Interviewer: The target is a DUF424 family protein from a Candidatus Woesearchaeota archaeon: MFYYKIHESHAGYLIAACDKSICGKTLKSKGLEFHVNPRFYKDKTASPTQMKKLLQIASSANLIGKDVVQLAVDLGLIDKENVIKIQGIPHAQVVVVQL

The starting antibody Fv, numbered sequentially along each chain, is: VH: EVQLQESGPSLVKPSQTLSLTCSVTGDSVDDHPWSWIRKFPGNKLEYMGYIVLEDLSIYHPSLKSRISITRDTSKNQYYLQLNSVTTEDTATYYCARFGLRYWGQGTSVTVSS VL: DIVLTQSPATLSVTPGDSVSLSCRASQSVYSHLHWYQQKSHESPRLLIKYASTLLSGIPSRFSGSGSGTDFTLSINSVETEDFGMYFCQQDYGTPQTFGGGTKLEIK

Designer: Every structure and binding effect discussed here is computed, not measured.

Interviewer: The first round pairs VH G99Y in CDR-H3 with VL T94W in CDR-L3. Gly99 has no steady contact, and Thr94 grazes target Tyr13. How does the variant compare with the start?

Designer: It is predicted to bind far more weakly, with no reliable pose. Either large ring might crowd the interface.

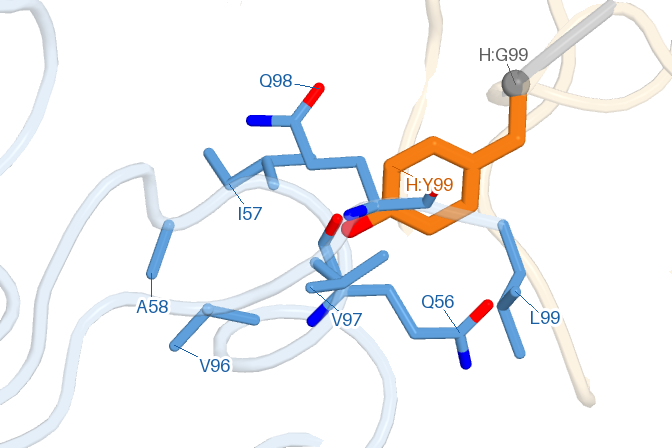
VH G99Y overlaid on the earlier pose near target Gln56, Ile57 and Val96 to Leu99, with the old residue gray, the new orange and the target blue. Dashes in these pictures mark polar contacts in a single prediction; the text counts only contacts that most of the models share.

Interviewer: In VH, CDR-H1 Pro33 rests on target Gln56 and Ile57, and CDR-H2 Leu53 on Gln50, Lys53 and Leu54. What is the impact of P33V/L53I?

Designer: Negligible, by prediction, so the start stays. Both keep their partners, Val33 adds target Lys53, and VL Tyr50 reaches Gln98, while VH His32 loses its hydrogen bond to Gln56. Similar nonpolar side chains seem to suit this helix.

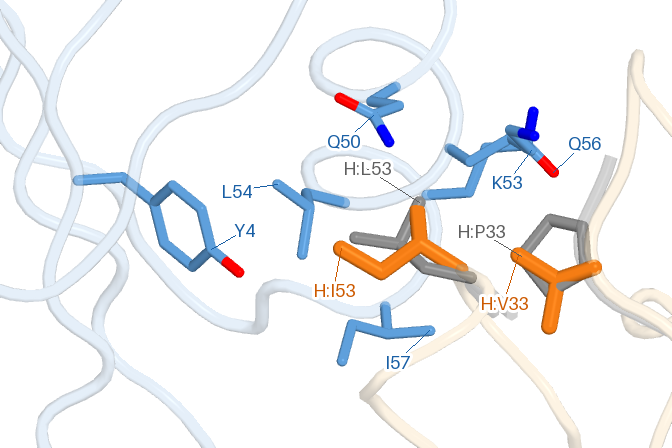
VH P33V/L53I beside target Gln50, Lys53, Leu54, Gln56 and Ile57.

Interviewer: VH Phe98 lies against target Ile57, next to the contact-free Gly99. Is VH F98T/G99Y tolerated?

Designer: No, predicted affinity falls sharply and the pose becomes uncertain. Tyr99 is shared with the first round, making it a suspect, though it is never tested alone.

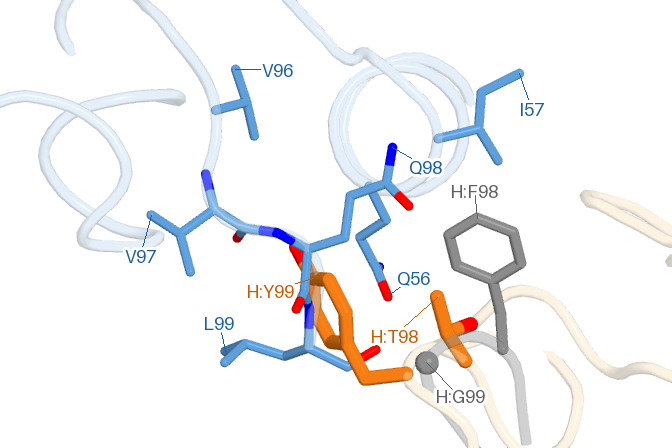
VH F98T/G99Y overlaid on the earlier pose near target Gln56, Ile57 and Val96 to Leu99.

Interviewer: VH Asp30 makes a salt bridge and a backbone hydrogen bond with target Lys53, VH Asp55 grazes Lys44, and VL Asp91 has no steady partner. Is VH D30E/D55Y with VL D91P bad news?

Designer: Yes, modelled binding is much weaker, without a dependable pose. Longer glutamate might misplace the salt bridge, or proline distort CDR-L3; the effects cannot be separated.

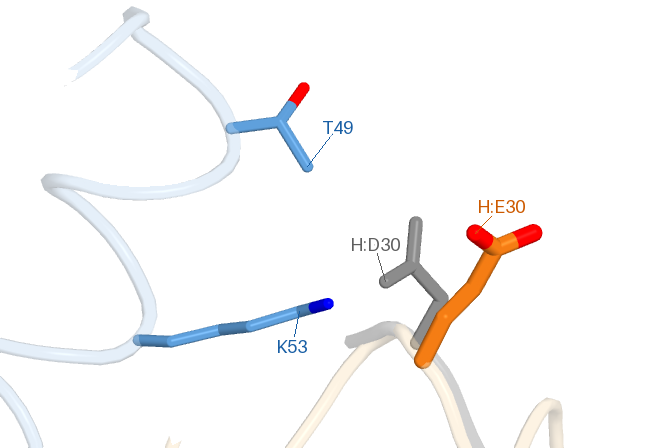
VH D30E beside target Thr49 and Lys53.

Interviewer: In the CDR2 loops, VH Tyr50 contacts target Ile57 and VL Tyr50 contacts Val97. How does VH Y50R with VL Y50L/D91N compare?

Designer: It is expected to bind far more weakly, and no pose is convincing. Arginine against nonpolar Ile57 is one plausible cause.

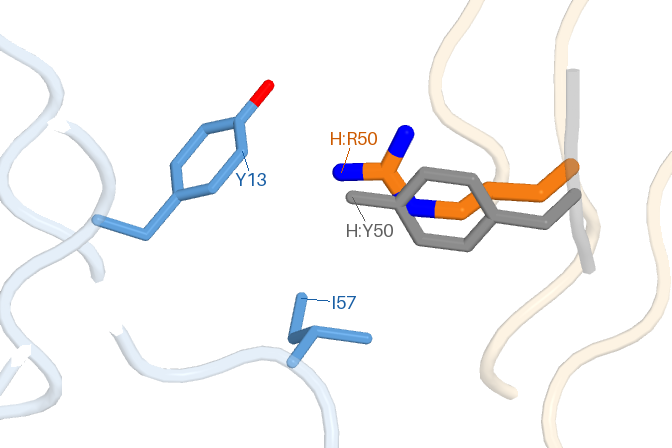
VH Y50R beside target Tyr13 and Ile57.

Interviewer: What about VH P33S with VL D91F/Y92Q? Pro33 covers target Gln56 and Ile57, Asp91 is unengaged, and Tyr92 touches Ala11.

Designer: The predicted impact is strongly negative, leaving the pose unresolved. Two packing residues turn polar while position 91 gains bulk, and any of these could matter.

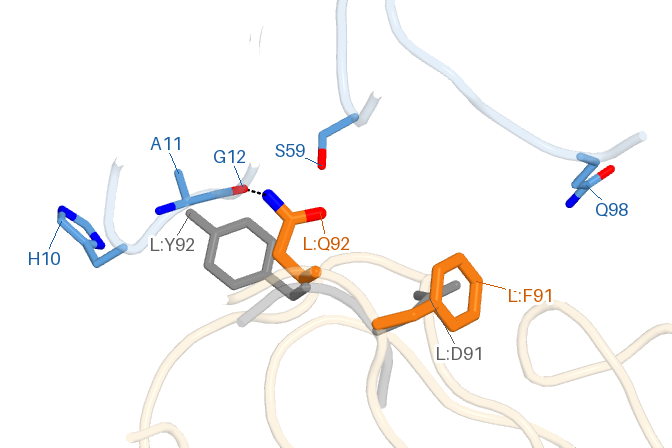
VL D91F/Y92Q near target His10, Ala11, Gly12 and Ser59.

Interviewer: Is VH F98I alone tolerated, given the ring's contact with target Ile57?

Designer: Yes, with computed affinity about unchanged, so it is not adopted. Ile98 only brushes Gln56, and VH Pro33 adds Lys53. The ring appears dispensable.

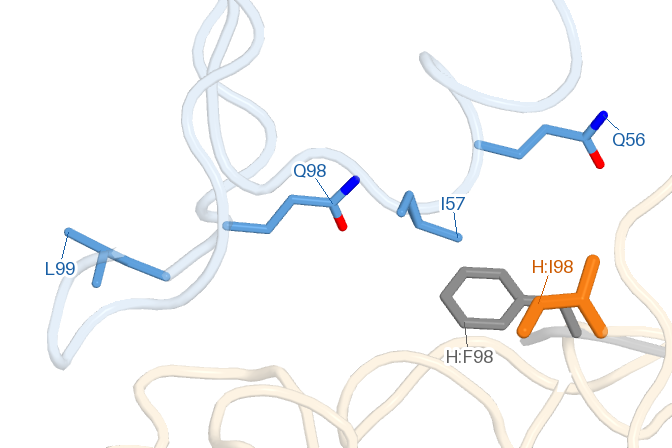
VH F98I near target Gln56, Ile57, Gln98 and Leu99.

Interviewer: VL Tyr30, in CDR-L1, has no steady contact. Is Y30P bad news?

Designer: No, predicted binding improves, and this becomes the best design so far. Pro30 makes no steady contact either, but VL Tyr92 gains a hydrogen bond to the target's His10 backbone, while VH Ile58 leaves Tyr13. Proline may act indirectly by stiffening its loop.

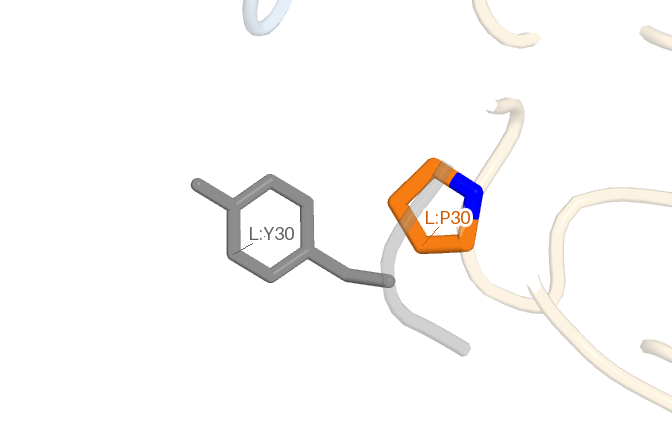
VL Y30P, with no target residue close enough to draw.

Interviewer: VL Tyr92 now holds that bond and lies against target His10 and Ala11; VH Arg101 and VL Asp91 lack steady partners. How does VH R101E with VL D91N/Y92L compare?

Designer: It is predicted to bind more tightly, and all three replacements carry forward. Leu92 keeps only Ala11, Glu101 and Asn91 stay unengaged, and VH Leu56 loses target Ile6. The contacts don't explain the gain, though Glu101 might suit this lysine-rich target's charge.

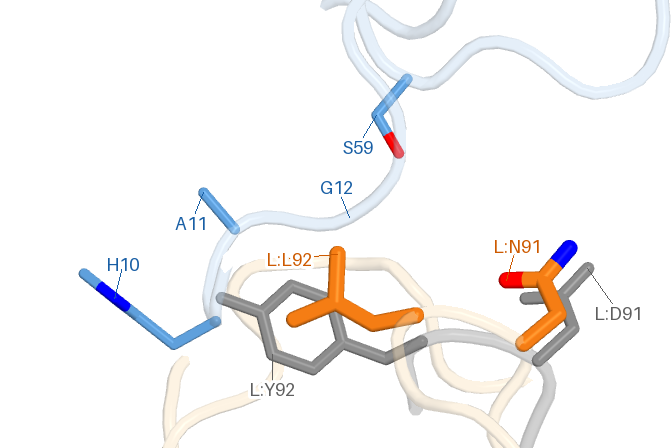
VL D91N/Y92L near target His10, Ala11, Gly12 and Ser59.

Interviewer: VL Asn91 has no steady contact, and Thr94 skims target Glu8 and Tyr13. What is the impact of VL N91S/T94Q?

Designer: Positive, by prediction, giving a new best design so far. Gln94 settles against Tyr13, Leu92 adds Gly12, and Ser91 remains free. Glutamine's reach may help, although the credit belongs to the pair.

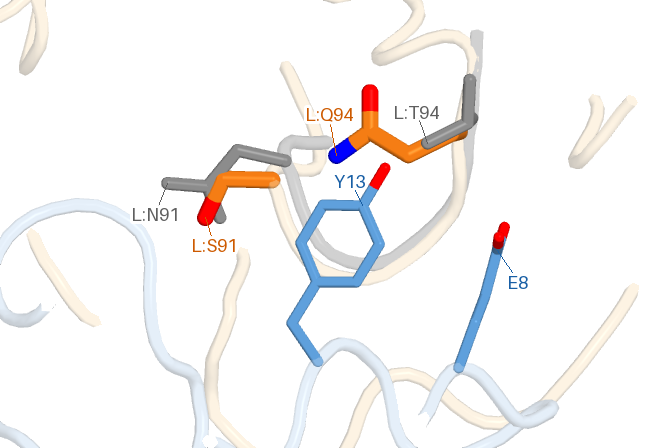
VL N91S/T94Q near target Glu8 and Tyr13.

Interviewer: VL Tyr50 now packs against and hydrogen-bonds to target Gln98, while VL Ser91 and Gln96 have no steady partners. Is VL Y50F/S91N/Q96Y tolerated?

Designer: Yes, but modelled affinity stays level, so nothing carries forward. Phe50 touches target Val97, Gln98 and Leu99, Tyr96 grazes Ile57, and Asn91 stays free. Broader packing may offset the lost bond.

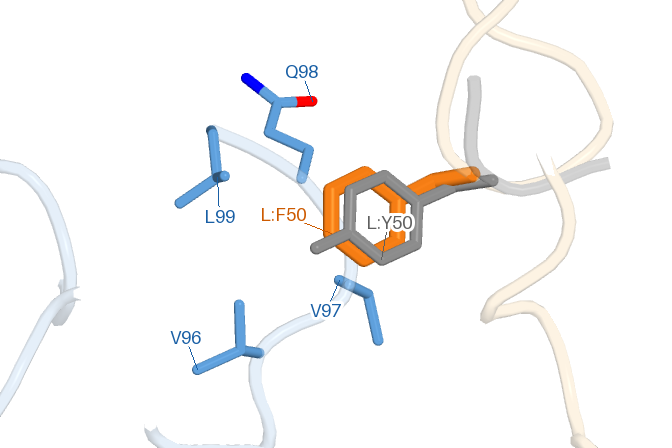
VL Y50F beside target Val96, Val97, Gln98 and Leu99.

Interviewer: Is VL Y50F alone bad news, removing the hydroxyl at target Gln98?

Designer: Neither good nor bad for predicted binding, and tyrosine stays. Phe50 rests on Val97 and Gln98, suggesting the hydroxyl is optional.

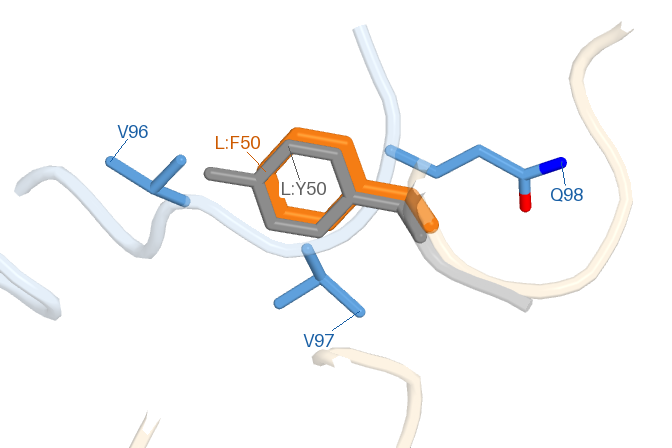
VL Y50F beside target Val96, Val97 and Gln98.

Interviewer: VH His32 hydrogen-bonds to target Gln56. How does H32Q compare with the best design so far?

Designer: It is predicted to bind more weakly. Gln32 merely brushes Lys53 and Gln56, and VH Asp31 also loses its backbone hydrogen bond to Gln56. The second round lost only the His32 bond without apparent cost, so losing both may be what matters.

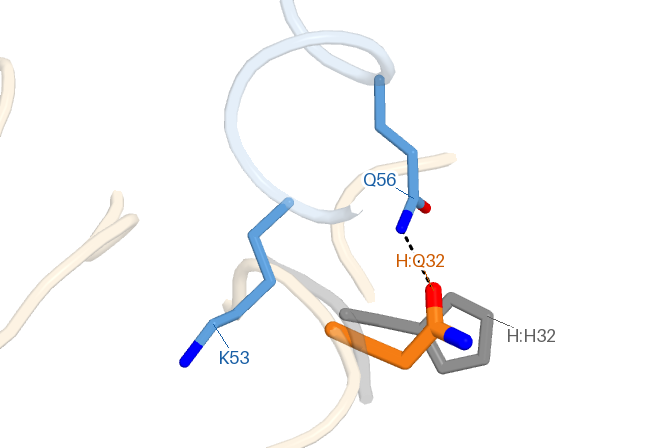
VH H32Q beside target Lys53 and Gln56.

Interviewer: What does VH G99N with VL Y50F/Q96Y do? Of the old residues, only Tyr50 has a steady partner, target Gln98.

Designer: The computed effect is negligible, so these are set aside. Phe50 contacts target Val96 and Gln98, while Asn99 grazes Leu99 and Tyr96 grazes Ile57, probably too lightly to help.

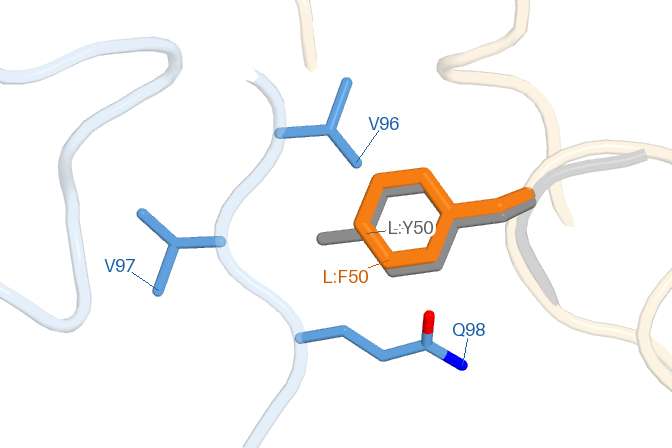
VL Y50F beside target Val96, Val97 and Gln98.

Interviewer: Is G99N by itself tolerated at that contact-free VH position?

Designer: Yes, expected affinity is about the same, and glycine stays. Asn99 finds no steady partner. The position apparently accepts a modest side chain, though perhaps not tyrosine.

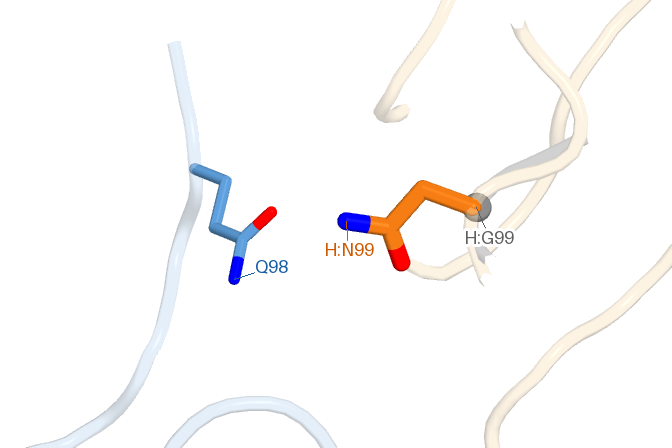
VH G99N near target Gln98.

Interviewer: VH Pro33 sits on target Gln56 and Ile57, and VL His32, in CDR-L1, on Ser59. Is VH P33G with VL H32F bad news?

Designer: Yes, predicted binding is far weaker, with no trustworthy pose. Glycine removes packing and loosens the loop, while phenylalanine may suit polar Ser59 poorly. Either could be responsible.

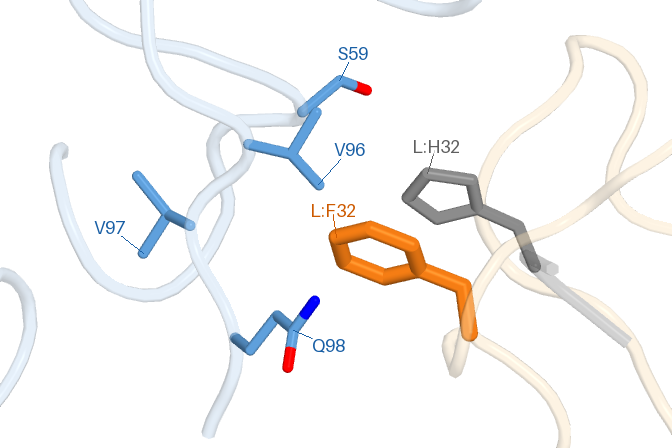
VL H32F near target Ser59, Val96, Val97 and Gln98.

Interviewer: Which design is best overall?

Designer: The tenth round's, carrying VH R101E and VL Y30P/D91S/Y92L/T94Q. It is predicted to bind far better than the start, with a confident interface: VH: EVQLQESGPSLVKPSQTLSLTCSVTGDSVDDHPWSWIRKFPGNKLEYMGYIVLEDLSIYHPSLKSRISITRDTSKNQYYLQLNSVTTEDTATYYCARFGLEYWGQGTSVTVSS VL: DIVLTQSPATLSVTPGDSVSLSCRASQSVPSHLHWYQQKSHESPRLLIKYASTLLSGIPSRFSGSGSGTDFTLSINSVETEDFGMYFCQQSLGQPQTFGGGTKLEIK

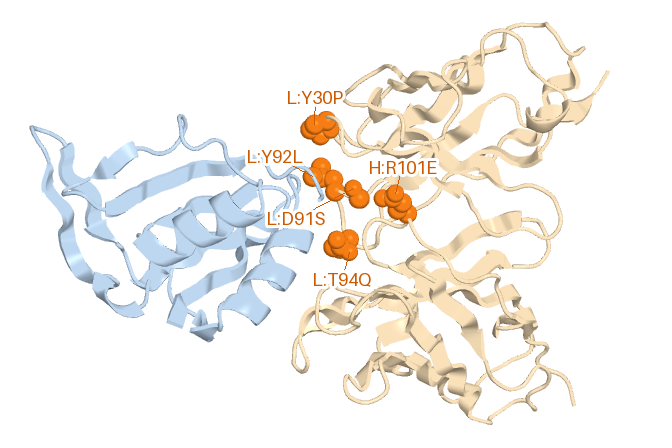
The final complex, with the target pale blue, the binder pale orange and side chains differing from the start as orange spheres.

Interviewer: What does this target want from a binder?

Designer: The predictions favor nonpolar and aromatic side chains at VH 33, 50, 52, 53 and 98, covering the target helix around Lys53, Leu54 and Ile57. Beside them, VH Asp30 pairs with Lys53, and the Asp31 backbone and His32 hydrogen-bond to Gln56. In VL, they favor tyrosine or phenylalanine at 50 against Gln98, and the combination of Pro30 and Ser91 with Leu92 on the target's Ala11 and Gly12 and Gln94 on Tyr13.

They disfavor glutamine at VH 32. More tentatively, since these appear only in combinations, they argue against serine or glycine at VH 33, arginine at VH 50, tyrosine at VH 99, and proline or phenylalanine at VL 91.